The target was glycoprotein hormone beta-5 from jawed vertebrates (Gnathostomata).

Target sequence: MSLILQFLTMYVSVLPASNISLRTFIGCAVREFTFLAKKPGCKGLRISTDACWGRCETWEKPVLDPPYVDAHHRVCTYNETRLATVKLPNCRPNVDPYYTYPVALRCDCSGCSTASTECETL

Starting binder, a 70-residue miniprotein: MKKLLSFSPPIPLEGELAEFLSGAAPLKEYVKSMIKSFLKEFDIDESKVISAYYKAGKYTISILVFYEED

Here is the predicted structure of the unmutated complex.
Amino acid sequence: MSLILQFLTMYVSVLPASNISLRTFIGCAVREFTFLAKKPGCKGLRISTDACWGRCETWEKPVLDPPYVDAHHRVCTYNETRLATVKLPNCRPNVDPYYTYPVALRCDCSGCSTASTECETL
Amino acid sequence: MKKLLSFSPPIPLEGELAEFLSGAAPLKEYVKSMIKSFLKEFDIDESKVISAYYKAGKYTISILVFYEED
Repeated sequence: MSLILQFLTMYVSVLPASNISLRTFIGCAVREFTFLAKKPGCKGLRISTDACWGRCETWEKPVLDPPYVDAHHRVCTYNETRLATVKLPNCRPNVDPYYTYPVALRCDCSGCSTASTECETL
Repeated sequence: MKKLLSFSPPIPLEGELAEFLSGAAPLKEYVKSMIKSFLKEFDIDESKVISAYYKAGKYTISILVFYEED
């Protein structure tokens, strides 16, 4: 396992925290995510916070110029956000124990055009 | 049949992970890891992914995945 992958798996995990069924999984909604909040000098703390996921309508059209497709993708993302703070456990004496993270208040579909560099291809 | 899934997990605002993600290469690896986790949650085979896109924001990295479903 690469150091990057090991690092990422230490801090972020995806857990089902919503009772939304597959049949009702339409549109863009606020959902709970659990992640490991950790900073040097403190023990980590698992936190559940609200973030966004869902399905947004998207479309493509053929064009005559390369790459021959004009894609109009949308992503489900934060529309309204606030910050929250927790105190991490077991911090060394000179370490600030407070950790700040985002909380989604509203989620909505937003543009994700690669032509205007709003989005990057993975 | 081609399907999609979009999600925006929280970005840690401080700590080792936030510092790590400030570079372009670690960001792509983070996105790949999150996609893998979400596909597993929905019981979608990672080999079925057709394309994926991401958009970095102030508080999140928004991800869009297209995948093939039989």

All structures and outcomes below were computed, and none was measured in an experiment.

## Mutant 1: F7L

Phe7, in the binder's first strand, packed against target Trp53. With leucine there, predicted affinity decreased, and the starting binder remained the working design. Leu7 still reached Trp53, but a smaller, nonaromatic side chain may cover an indole ring less well.

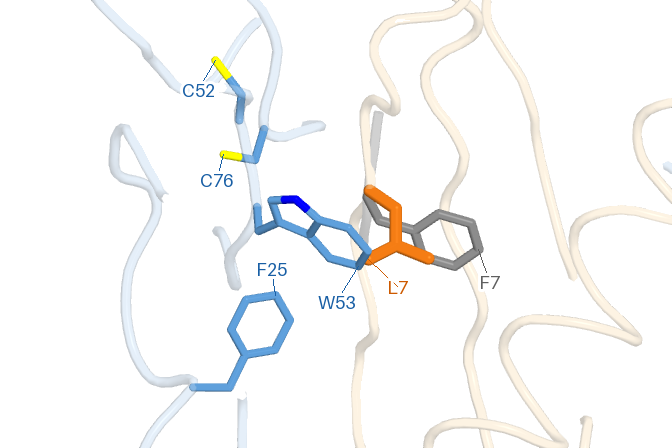
F7L beside target Phe25, Cys52, Trp53 and Cys76, with the old side chain gray, the new one orange and target residues blue. Each close-up shows one of several predicted models, with close polar atoms joined by dashes; the text follows the consensus of the predictions, so the two can differ.

## Mutant 2: K2H+S8I+F20I+Y53Q

In the binder, Lys2 formed a salt bridge with target Glu60, and Ser8 hydrogen-bonded to target Cys52, Cys76 and Thr77. Binder Phe20 lay against target Ile4 and Phe7, and binder Tyr53 against His73, Thr114 and Thr121. Predicted affinity fell sharply, and the mutant was discarded. No reliable binding mode emerged. Losing the Ser8 hydroxyl was one plausible cause, though the mutations could not be separated.

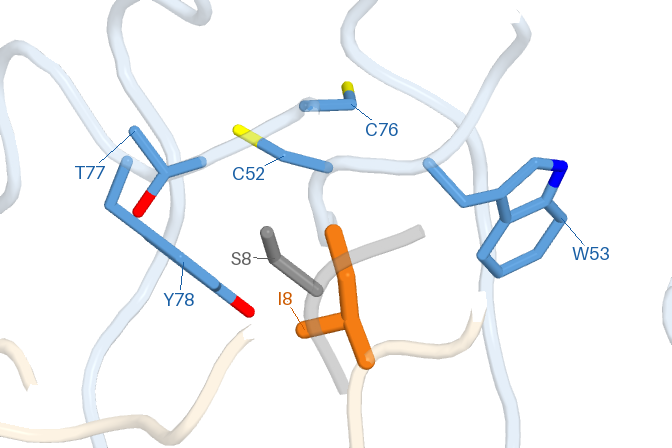
S8I with target Cys52, Trp53, Cys76, Thr77 and Tyr78.

## Mutant 3: L5H+E16L+K28Q+F38M

Binder Leu5 touched target Phe25, while Glu16 contacted target Phe7, Tyr11 and Pro40. In the second helix, Lys28 met target Leu122, and Phe38 met Val14, Phe33 and Trp53. This combination lowered predicted affinity and was dropped. The binder shifted, with His5 against target Arg55 and Gln28 still on Leu122. Leu16 and Met38 found no lasting partners, which may have contributed.

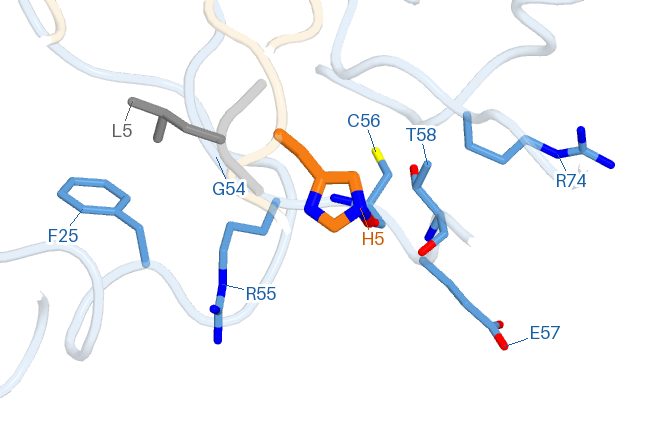
L5H with target residues including Phe25, Gly54, Arg55 and Thr58.

## Mutant 4: P10R+L13F+F20Y+Y30M

Binder Pro10 sat against target Phe33, Phe35 and Pro102, and Leu13 against Thr100, Tyr101 and Pro102. Binder Phe20 and Tyr30 covered the target helix, at Ile4 and Phe7 and at Leu8 and Val12, respectively. A large decrease in predicted affinity ruled this mutant out. Its placement was uncertain, but a charged arginine may have suited Pro10's nonpolar surroundings poorly.

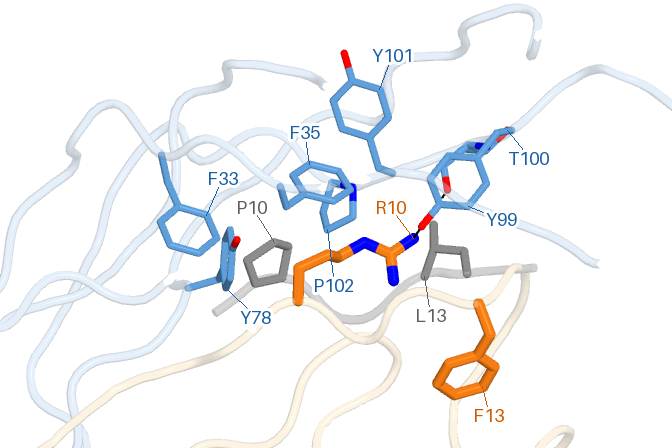
P10R and L13F near target Phe33, Phe35, Thr100, Tyr101 and Pro102.

## Mutant 5: A24K

Ala24, in the binder's second helix, had no consistent contact with the target. Predicted affinity increased, and this mutant became the working design. Lys24 only grazed target Glu120. Attraction between opposite charges may have helped, although no salt bridge was modelled.

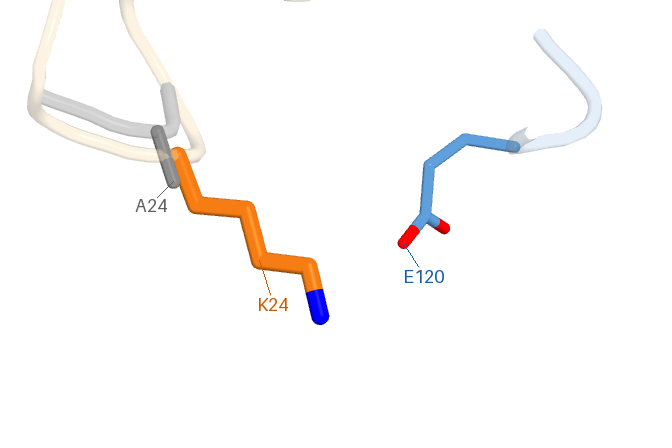
A24K and target Glu120.

## Mutant 6: E16R+E29D+Y53R+S62T

Binder Glu16 hydrogen-bonded to target Tyr11, Glu29 touched target Ile4, and binder Tyr53 rested on His73, Thr114 and Thr121. Ser62, in the binder's third strand, contacted target Val75 and hydrogen-bonded to Thr77. Predicted affinity dropped steeply, so the working design stood. In a shifted pose, Arg16 and Asp29 were disengaged, Arg53 met target Thr117, and Thr62 merely brushed Glu120 and Thr121. Giving up the original contacts at all these positions probably outweighed the new ones.

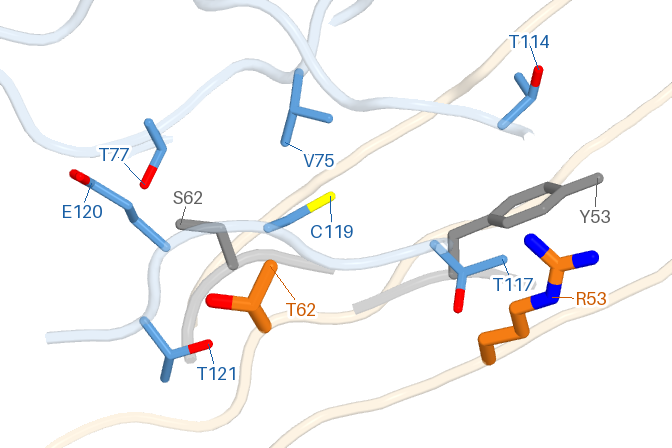
Y53R and S62T with target Val75, Thr77, Thr114, Thr117, Glu120 and Thr121.

## Mutant 7: Y54P

Tyr54, in the binder's second strand, paired its backbone with target Glu120 and packed against Glu120 and Leu122. Proline caused a large decrease in predicted affinity and was rejected. The complex could not be modelled with confidence. Proline lacks an amide hydrogen and fits strands poorly, so it probably disrupted the pairing as well as removing the aromatic ring.

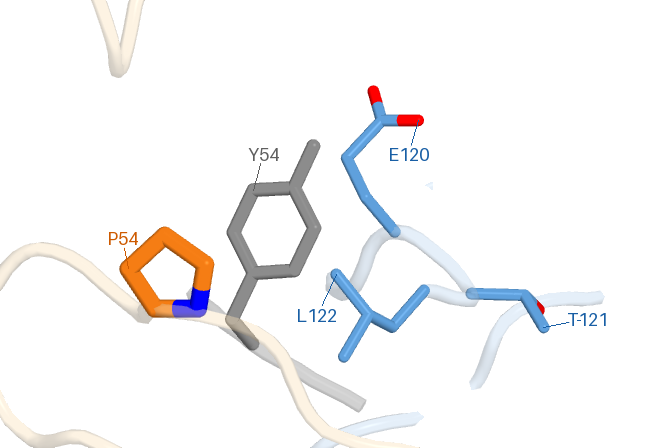
Y54P laid onto the working design's pose, with target Glu120, Thr121 and Leu122.

## Mutant 8: L13K

In the working design, the binder's loop residue Leu13 made only glancing contact with target Leu83 and Thr100. Predicted affinity decreased, and leucine stayed. Lys13 still skimmed Thr100, but binder Leu17 and Phe20 lost contact with target Tyr11 and Ile4, respectively. A charge here may have unsettled the adjoining binder helix.

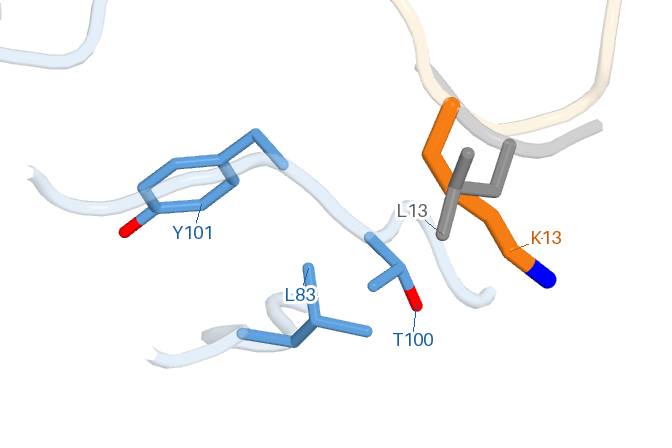
L13K with target Leu83, Thr100 and Tyr101.

## Mutant 9: Y54F

This mutation removed only the hydroxyl of binder Tyr54, the partner of target Glu120 and Leu122. Predicted affinity fell substantially, and tyrosine was retained. Phe54 kept both the backbone bond and the packing, so local contacts did not explain the result. Elsewhere, binder Leu5, Phe20 and Met34 lost contact with target Leu22, Leu8 and Val14, respectively, perhaps reflecting a subtle change in seating.

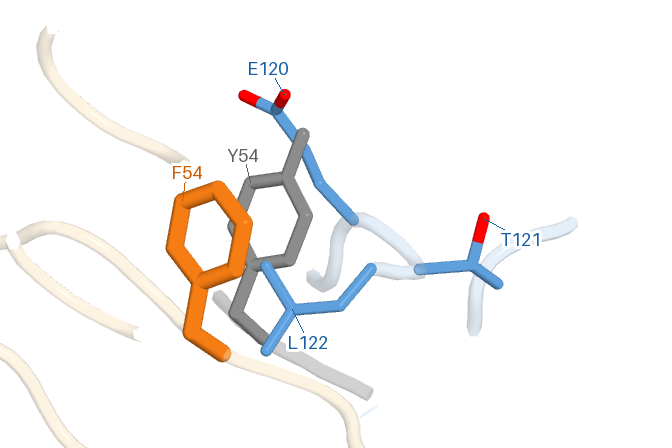
Y54F with target Glu120, Thr121 and Leu122.

## Mutant 10: S62I

Binder Ser62 lay against target Val75 and hydrogen-bonded to Thr77. Isoleucine brought a steep decrease in predicted affinity and was not kept. No dependable pose was found. The branched side chain could not make serine's hydrogen bond and may have crowded the target strand.

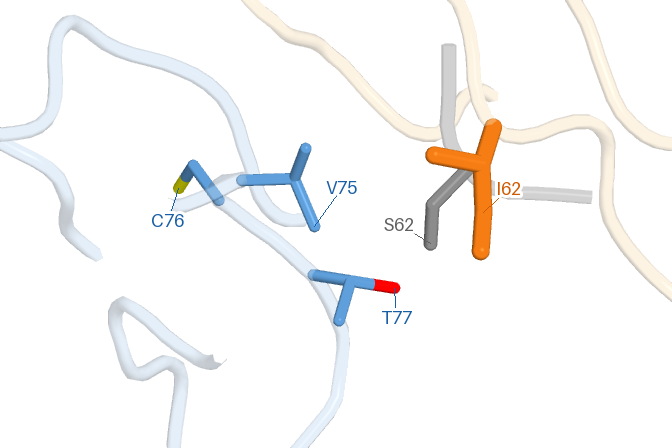
S62I beside target Val75, Cys76 and Thr77.

## Mutant 11: L13P+E14Y+Y30N+S37G

Binder Leu13 lightly touched target Leu83 and Thr100, and Glu14 formed a salt bridge with target Lys39. In the second helix, Tyr30 met target Leu8 and Ser37 met Val14. Predicted affinity went down, leaving the working design unchanged. The binder moved, placing Pro13 on target Pro102 and Tyr14 among Phe7, Tyr11, Phe35 and Tyr99. Asn30 just reached target Ile4, and Gly37 had no steady partner. The new aromatic packing apparently did not repay the lost salt bridge and helix contacts.

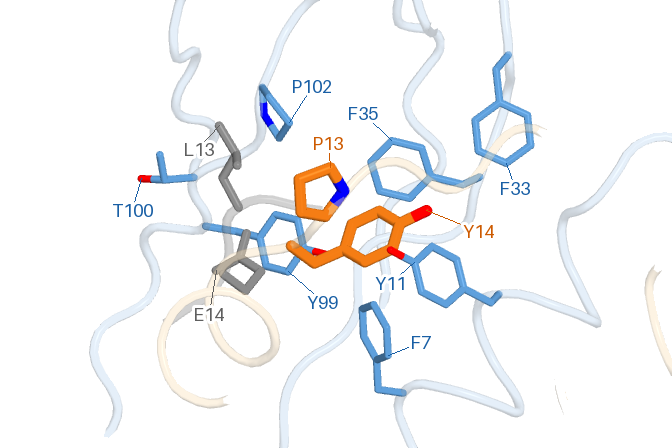
E14Y and L13P, with the old binder laid onto the new pose, near target Phe7, Tyr11, Phe35, Tyr99 and Pro102.

## Mutant 12: S6Y+L13K+K24A+K28E

Binder Ser6 paired with target Gly54, packed against Val75 and Cys76, and hydrogen-bonded to the Cys76 backbone. Binder Leu13 grazed target Leu83 and Thr100, Lys24 grazed Glu120, and Lys28 touched Leu122. The mutant was set aside after a large decrease in predicted affinity. It had no well-defined pose. Tyrosine may have been too bulky for Ser6's site, but the set also repeated the unfavorable L13K and reversed the favorable A24K.

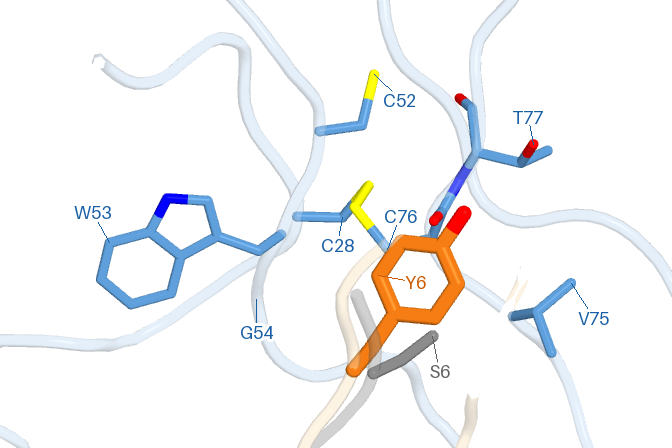
S6Y laid onto the working design's pose, near target Trp53, Gly54, Val75 and Cys76.

## Mutant 13: Y30F

Tyr30, in the binder's second helix, packed against target Leu8. Without its hydroxyl, predicted affinity decreased sharply, and the mutation was dropped. Phe30 still touched Leu8, leaving no clear local explanation. However, binder Phe20 lost Leu8, and Met34 lost target Val12 and Val14, suggesting looser packing nearby.

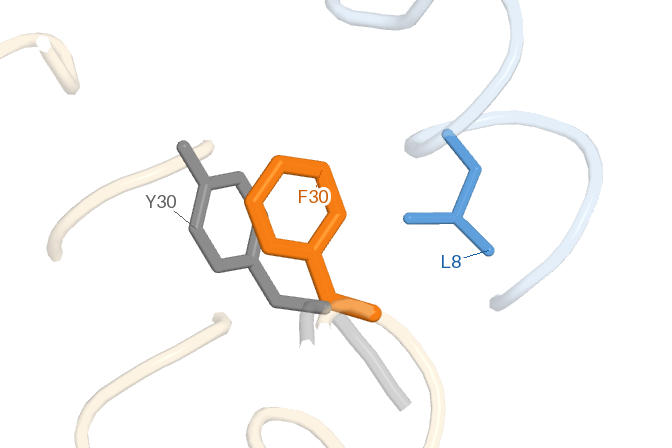
Y30F and target Leu8.

## Mutant 14: L13M+L17E+Y30Q+V31I

Binder Leu13 skimmed target Leu83 and Thr100, while Leu17 packed against target Phe7 and Tyr11. Binder Tyr30 touched target Leu8, and Val31 touched Leu122. Predicted affinity was much lower, and none of these mutations was kept. The binder could not be placed reliably. Glu17 and Gln30 may have been too polar for the hydrophobic face of the target helix.

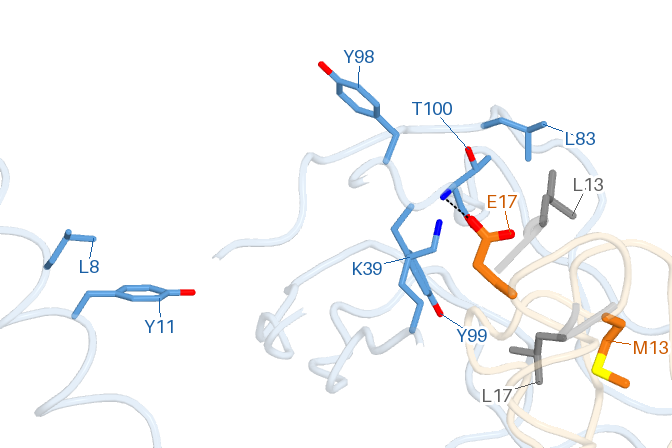
L17E and L13M with target residues including Leu8, Tyr11, Leu83 and Thr100.

## Mutant 15: L5I+P9I+P26G+A56V

In the binder's first strand, Leu5 touched target Leu22 and Phe25, and Pro9 touched Phe33. Binder Pro26 brushed target Ile4 and Leu8, while Ala56 had no regular partner. Predicted affinity increased greatly, making this the working design.

Ile5 now packed against target Trp53 and Gly54, Ile9 kept Phe33, and neither Gly26 nor Val56 held a contact. Binder Glu14 gained packing with target Lys39 and Tyr99, and Glu16 gained a salt bridge with Lys38, although binder Met34 and Ser37 lost Val14. Isoleucine and valine favor strands and may have steadied the binder's sheet, but no mutation could be credited individually.

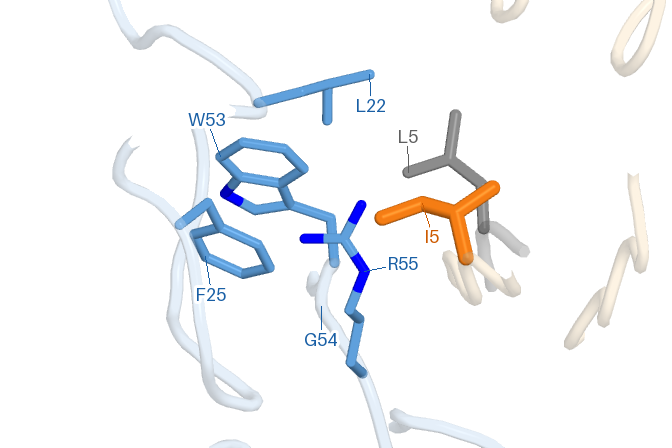
L5I with target Leu22, Phe25, Trp53, Gly54 and Arg55.

## Mutant 16: Y54P

This mutation was repeated in the new working design, where binder Tyr54 still paired with target Glu120 and packed against Leu122. Predicted affinity again fell steeply, and tyrosine stayed. Pro54 made no lasting contact, the pose shifted, and binder Leu4 lost its hold on target Arg55. Disrupted strand pairing was again a likely contributor.

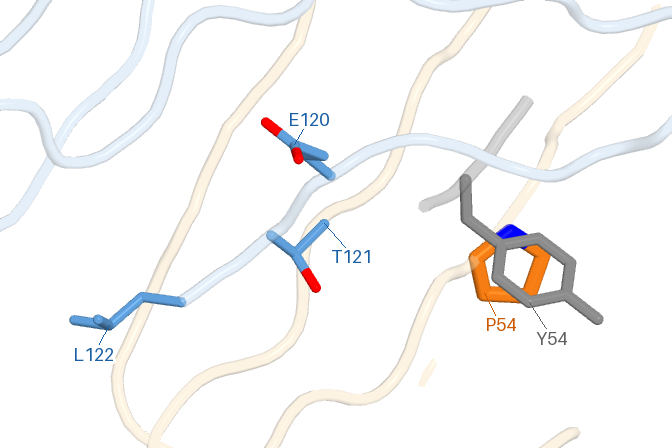
Y54P beside target Glu120, Thr121 and Leu122.

## Mutant 17: E14Y+E41V+Y54I+L64Y

Binder Glu14 and Glu41 formed salt bridges with target Lys39 and Arg31, respectively. Binder Tyr54 engaged target Glu120 and Leu122, and Leu64 touched His73. Predicted affinity decreased greatly, and the mutant was discarded. In an altered pose, Tyr14 lay against target Lys39 and Tyr99, Val41 against Leu22, and Tyr64 against Val75, Cys112 and Cys119. Ile54 kept the backbone bond and Leu122 but no longer packed against Glu120. The added packing probably could not offset the loss of the salt bridges and Tyr54.

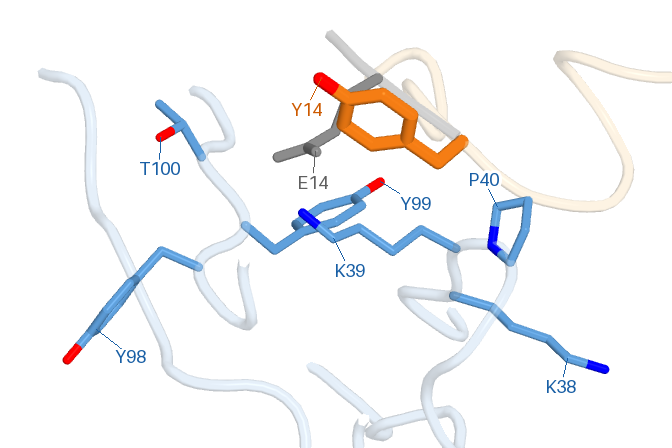
E14Y with target Lys38, Lys39, Pro40 and Tyr99.

## What the predictions favor

The best design was mutant 15, carrying L5I+P9I+A24K+P26G+A56V, with a confidently modelled interface and much higher predicted affinity than the starting binder.

Final sequence: MKKLISFSIPIPLEGELAEFLSGKAGLKEYVKSMIKSFLKEFDIDESKVISAYYKVGKYTISILVFYEED

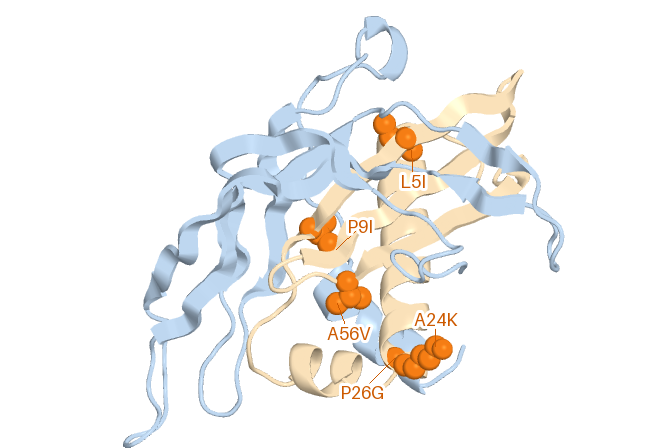
The final complex, with the target pale blue, the binder pale orange and side chains that differ from the start as orange spheres.

The predictions favored a binder that paired with the target's backbone in two regions: Ser6 and Ser8 with target Gly54 and Cys52, and Ala52 and Tyr54 with target Leu122 and Glu120. Small hydroxyl-bearing side chains at binder positions 6, 8 and 62 suited the target strand from Val75 to Thr77. Every mutant that enlarged one fared much worse, though only position 62 was tested alone.

Nonpolar packing surrounded these bonds. Binder Ile5 and Phe7 met target Trp53, Ile9 and Pro10 met Phe33, and Leu17, Phe20 and Tyr30 covered the target's N-terminal helix. Single mutations favored phenylalanine over leucine at binder position 7, leucine over lysine at 13, and tyrosine over phenylalanine at 30 and 54.

Complementary charges completed the modelled interface, with binder Glu14, Glu16 and Glu41 facing target Lys39, Lys38 and Arg31. Lysine was also preferred to alanine at binder position 24. The predictions argued against proline at position 54, bulk at the serine sites and, less directly, trading salt bridges for packing or placing polar residues against the target's hydrophobic helix.